Mutating a nanobody against peptidase M15

The target is peptidase M15, or possibly one domain of it: MLNEYSLFYQGAHRVSAHFKIKEFAQKDGRCDKILIDSELVEVLEDVRIHFNAPVIITSGYRTPEYNAKIGGVKNSQHTKGTAADIRVKGVPANKVQQYLKHKYWDRYGIGSYWNFTHIDTREKKARWKK

The starting binder is a nanobody: QVQLVESGGGLAKPGGSLRLSCVATGTLSRIAVMGWYRQAPGKDRELVAEITSEGEIDYADSVKGRFTISRDDAKNAVYLQMSDLKSEDTAVYYCNILLARVSGGRPRFQHYWGQGTRVTVSS

Folding the sequences together gives this model.
Amino acid sequence: MLNEYSLFYQGAHRVSAHFKIKEFAQKDGRCDKILIDSELVEVLEDVRIHFNAPVIITSGYRTPEYNAKIGGVKNSQHTKGTAADIRVKGVPANKVQQYLKHKYWDRYGIGSYWNFTHIDTREKKARWKK
Amino acid sequence: QVQLVESGGGLAKPGGSLRLSCVATGTLSRIAVMGWYRQAPGKDRELVAEITSEGEIDYADSVKGRFTISRDDAKNAVYLQMSDLKSEDTAVYYCNILLARVSGGRPRFQHYWGQGTRVTVSS
């Protein structure tokens, strides 16, 4: 379920046991609006619990304008509030990618990067490397 | 069904103290987070204090050193000891819990809210 939040009023609120709303905010800090899909949060909590280590969201929600500014693809899942770029403290990116691809073999968008992982809850399964 | 019952609100003078209590009842899974929020007239609801089942505590900057949160897991209760009350603390205070359960092989979370208890601080 997609939810809308305010960074300035709700940023300190928890969306789950290990994640606060502000962790999903547009990274330039200039957008009060935050969109978060609750299904994405469930996947991130699964990763957090599985590796028993902090999950760092390096990119969450992006406005379409911000997404274009940083070179993101048009209609990126980040602009829909369904995507996160993540690292897991002390865990190599390829281990995180292996876990997600194994557990969610039949769904989601999973992007494999050398130093981070992209995960999104898109309807149509997608896999890529860069 | 989950129900949250707050108590302990009321009228206080500046510098005074109040203690809020909240008890969760019903069909409870693991309570991952318990907390207190407040909403003053014409303002958005804000976090006051929260405490996780792992014992991590967060306070709003405006209440640090004056308010103390605690939880009693045997009673499914959360408390807010409010000291050195100020007029700015006037609000409706809401209890909140975050329940955790496993469904479909992964963790799921849901917030539950109390009906609120009014705290008024005036001379």

The site combines a loop of the target, including H13, R14, S16, A17, H18 and K20, with a helical surface carrying the acidic E39, E42, E45 and D46. The binder's CDR1, CDR2 and framework meet the loop, while its CDR3 reaches across to the acidic surface. Numbering is sequential along each chain and follows no antibody scheme.

All structures and binding outcomes here are computed predictions, not measurements. Each mutant is made from the template, the best design so far, and compared with it.

1. Do E50N and P107L together weaken the interaction with the target? Result: No, it is predicted to tighten. In CDR2, E50 forms a salt bridge with target R14, whereas N50 only grazes target A12 and R14. In CDR3, P107 rests against target E45, D46 and I49, whereas L107 just brushes E42 and I49. Binder G105 also loses its backbone hydrogen bond to target K103. These thinner contacts do not explain the gain, and neither mutation can be credited alone. Both enter the template.

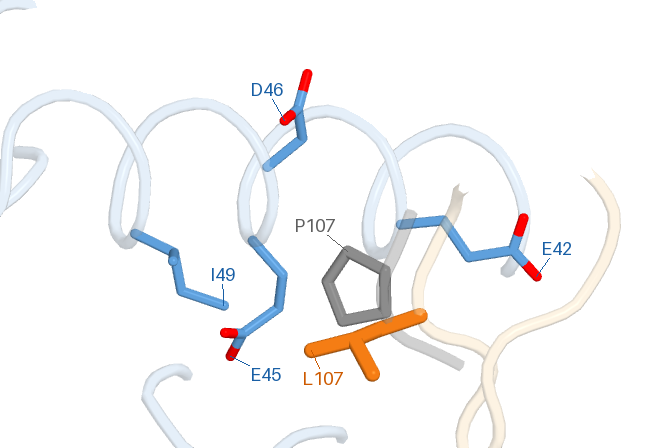
P107L beside target E42, E45, D46 and I49, with the old side chain gray, the new one orange and target residues blue. These views use one predicted model apiece and draw its polar contacts as dashes; some don't hold up in repeat predictions, and the text doesn't count them.

2. How does S103T rate as a change to binding? Result: Neutral, by prediction. Neither serine nor threonine at this CDR3 position keeps a steady contact with the target. Elsewhere, binder D44 gains a hydrogen bond to target Y9, with no evident benefit. The template keeps S103.

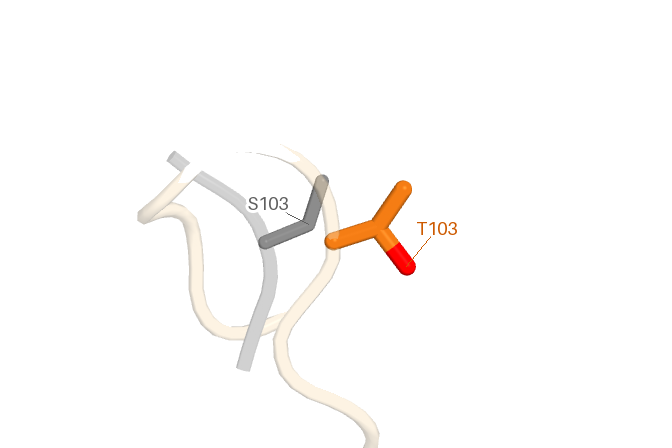
S103T, with no target residue near enough to draw.

3. Does the T52S/F109Y mutant bind more tightly than the template? Result: No, it is expected to bind about as tightly. In CDR2, T52 lies against target R14, a contact that the smaller serine gives up, and binder Y37 loses its packing with target H13. In CDR3, Y109 covers target S16, A17 and E45 just as F109 does, suggesting room for the added hydroxyl. The template is unchanged.

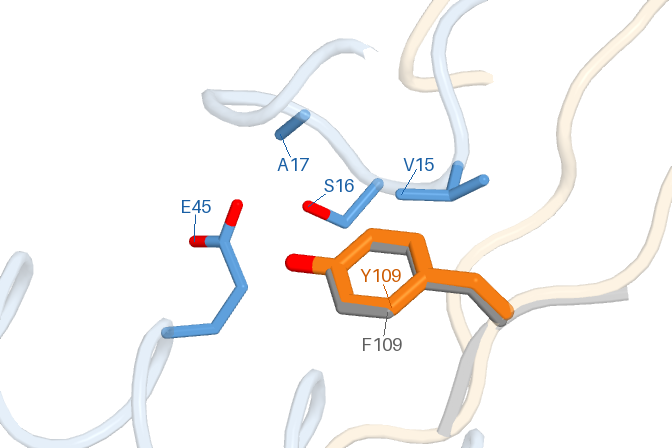
F109Y with target V15, S16, A17 and E45.

4. Is the L98P mutant a stronger binder? Result: No, it is predicted to be far weaker. L98, at the base of CDR3, packs against target S16, and with proline no reliable complex emerges. Proline shortens the side chain, removes a backbone hydrogen-bond donor and restricts the chain, so it may disturb the loop as well as the contact. L98 stays.

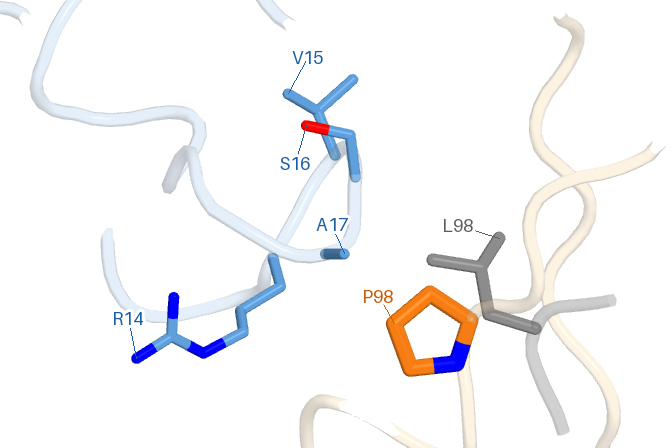
L98P with target R14, V15, S16 and A17.

5. Does V33Q/H111S gain or lose affinity? Result: It loses a great deal of predicted affinity. V33 in CDR1 sits against target R14, and H111 in CDR3 hydrogen-bonds to that arginine's backbone. The mutant has no dependable placement on the target. A longer, polar glutamine may fit poorly where valine sits, and serine has less reach than histidine, but their effects cannot be separated. Neither is kept.

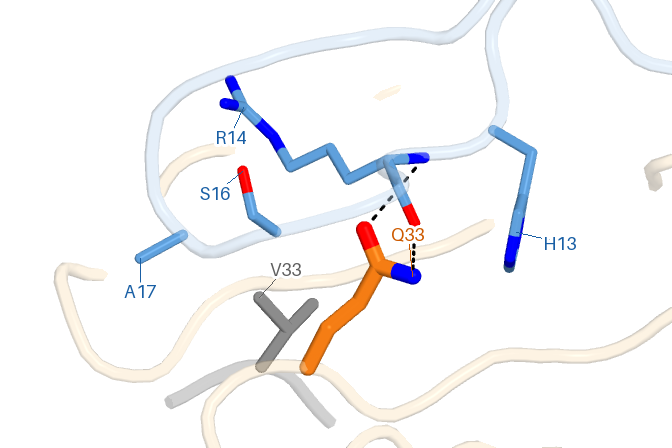
V33Q with target H13, R14, S16 and A17.

6. Do E54M and N96I weaken the interaction? Result: Yes, the modelled interaction weakens. E54 in CDR2 hydrogen-bonds to target H18, while methionine makes no lasting contact. At the start of CDR3, I96 grazes target H13 where N96 has no steady partner, and binder L107 settles against target I49. The added nonpolar contact may be a poor trade for the hydrogen bond, though neither mutation is tested alone. The template stands.

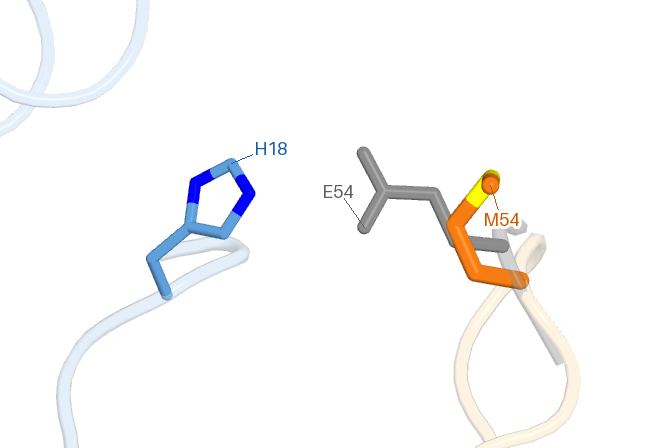
E54M with target H18.

7. How does D58G/R108Y rate? Result: Very harmful to predicted binding. D58 in CDR2 forms salt bridges with target R14 and K20, and R108 in CDR3 both packs against and pairs with target E42. The mutant yields no credible pose. Removing complementary charges from both parts of the site is a plausible cause, with each mutation's share unknown. Both are dropped.

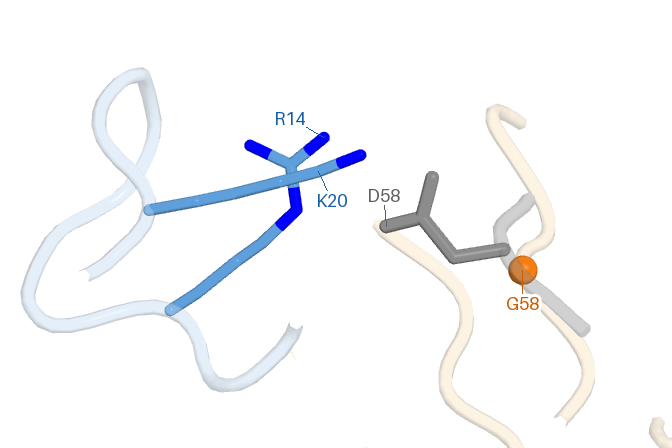
D58G with target R14 and K20.

8. Does N50F/L98S bind more tightly than the template? Result: No, less tightly in the prediction. The binder adopts a different pose. N50's light contact with target A12 and R14 gives way to F50 packing on target F8, and S98 brushes target S6 and D32 instead of resting on S16 as leucine does. Added bulk at 50, lost bulk at 98, or both may unsettle the original fit. The template keeps N50 and L98.

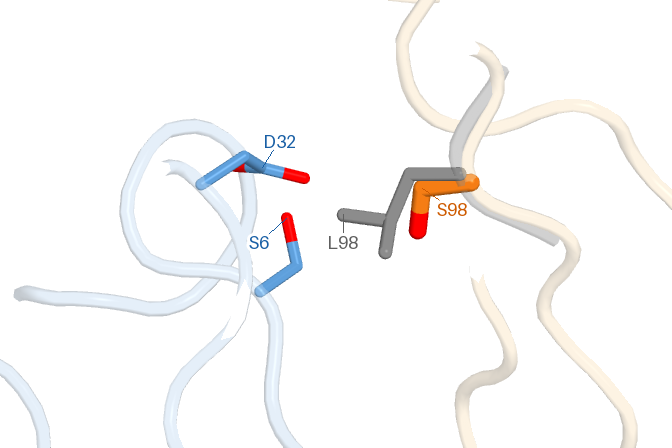
L98S with target S6 and D32, the old binder laid onto the new pose.

9. Is L107P/F109A a stronger binder? Result: No, it is computed to be much weaker. The restored proline again packs against target E45, D46 and I49, and binder G105 recovers its hydrogen bond to target K103. Alanine at 109, however, loses the ring's hold on target S16, A17 and E45. That ring spans loop and helix, so its loss could matter greatly, but the pair does not isolate it. Neither mutation is retained.

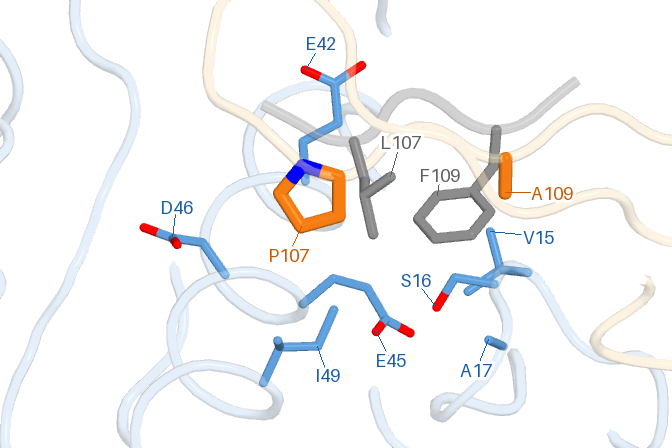
L107P and F109A with target V15, S16, A17, E42, E45, D46 and I49.

10. Does S103V gain or lose affinity? Result: It gains predicted affinity. Valine, like serine, has no steady contact with the target, so the contacts offer no explanation. Any effect on the shape of CDR3 would need more than branching, since the similarly branched threonine is neutral. V103 joins the template.

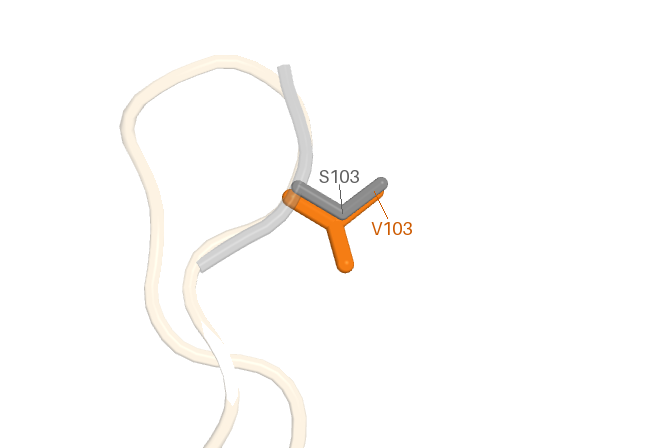
S103V, with no target residue within drawing range.

11. Do A32F and E54L weaken the interaction? Result: Yes, the predicted weakening is severe. A32 in CDR1 nestles against target A17, and E54 hydrogen-bonds to target H18. No trustworthy pose remains after the change. Phenylalanine may be too large for the first spot, and leucine, like methionine before it, cannot supply glutamate's hydrogen bond. Either or both could be responsible, and the template takes neither.

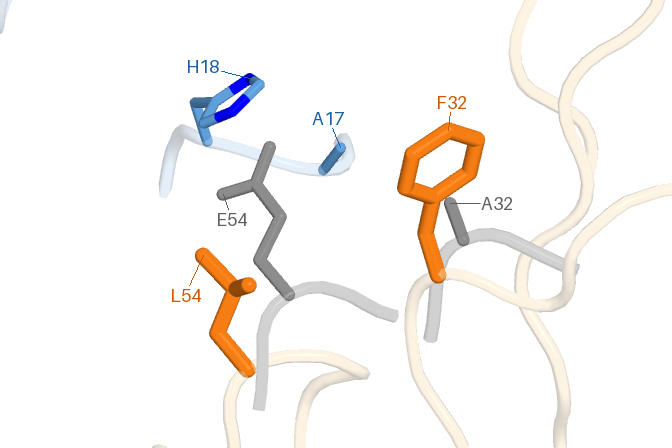
A32F and E54L with target A17 and H18.

12. How does F109Y/H111D rate? Result: Beneficial, by prediction. Y109 preserves the packing on target S16, A17 and E45, while D111 gives up histidine's hydrogen bond to the backbone of target R14 and finds no steady partner. The contacts leave the gain unexplained. An acid might suit the positive charge around R14, but that is conjecture, and neither mutation is tested alone. Both enter the template.

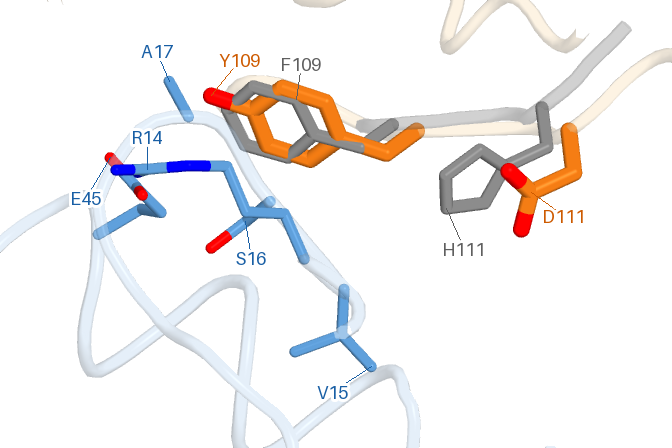
F109Y and H111D with target R14, V15, S16, A17 and E45.

13. Does E56Y bind more tightly than the template? Result: No, predicted binding is about the same. This CDR2 position trades a salt bridge with target R14 for a glancing touch, while binder E54 gains packing against target H18. The bridge appears dispensable, perhaps because binder D58 can also pair with R14. E56 stays.

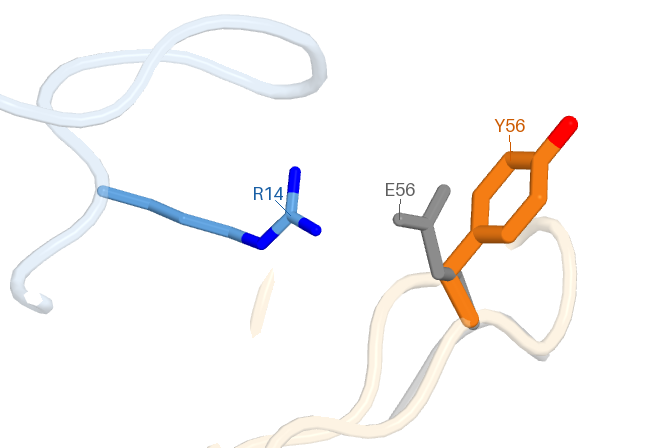
E56Y with target R14.

14. Is T52I a stronger binder? Result: No, it is expected to bind about as well. Isoleucine packs against target R14 as threonine does, and binder N50 gains a hydrogen bond to the same arginine. The threonine hydroxyl seems unnecessary, but extra nonpolar bulk brings no clear advantage. T52 stays.

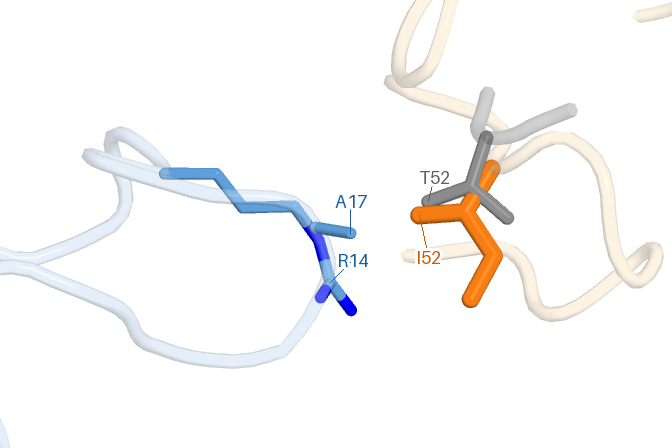
T52I with target R14 and A17.

15. Does R106H/Y109R gain or lose affinity? Result: Its predicted affinity falls sharply. R106 in CDR3 forms salt bridges with target E39 and E42, packs against E42 and Y104, and hydrogen-bonds to target Y108. Y109 covers target S16, A17 and E45. The mutant finds no convincing pose. Histidine is shorter than arginine and mostly uncharged, while arginine is a poor stand-in for an aromatic ring, so both may contribute. Neither is kept.

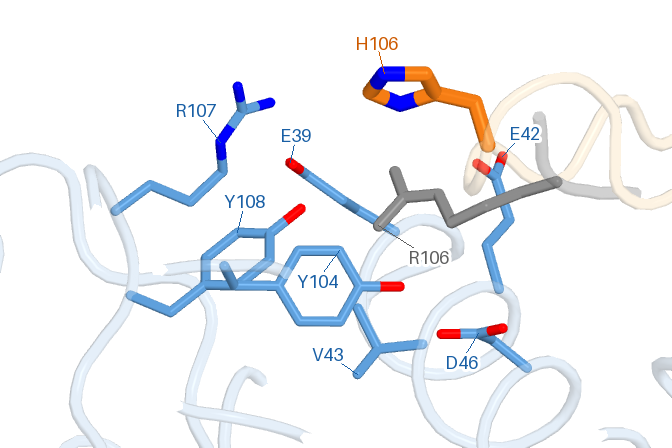
R106H with target E39, E42, V43, D46, Y104, R107 and Y108, the mutant laid onto the earlier design's pose.

The best design is mutant 12, carrying E50N, S103V, P107L, F109Y and H111D. Its interface is modelled with confidence, and it is predicted to bind far better than the starting nanobody.

Final sequence: QVQLVESGGGLAKPGGSLRLSCVATGTLSRIAVMGWYRQAPGKDRELVANITSEGEIDYADSVKGRFTISRDDAKNAVYLQMSDLKSEDTAVYYCNILLARVVGGRLRYQDYWGQGTRVTVSS

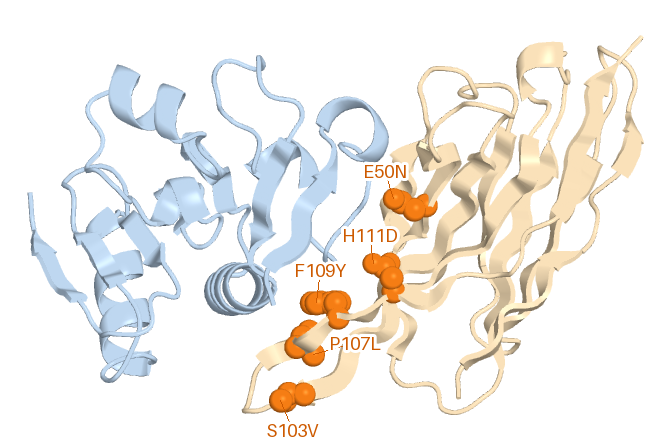
The whole final complex, with the target pale blue, the binder pale orange and side chains that differ from the start as orange spheres.

The predictions favor a binder that complements the charges on both parts of this site: arginines at binder 106 and 108 for target E39 and E42, aspartate at 58 for target R14 and K20, and glutamate at 54 near target H18. They also favor leucine at binder 98 against target S16, an aromatic ring at 109 over target S16, A17 and E45, and small nonpolar residues at 32 and 33. Much of this evidence comes from paired mutations, so individual roles remain inferred.

Binder positions 52 and 56 tolerate the changes tried. Valine at 103 is favored, as are the pairs N50/L107 and Y109/D111, although direct contacts do not show why. The predictions argue against proline at 98 and against combinations that strip the charges at 58, 106 or 108, remove the ring at 109, make 54 nonpolar, or crowd the target's loop with larger side chains at 32, 33 or 50.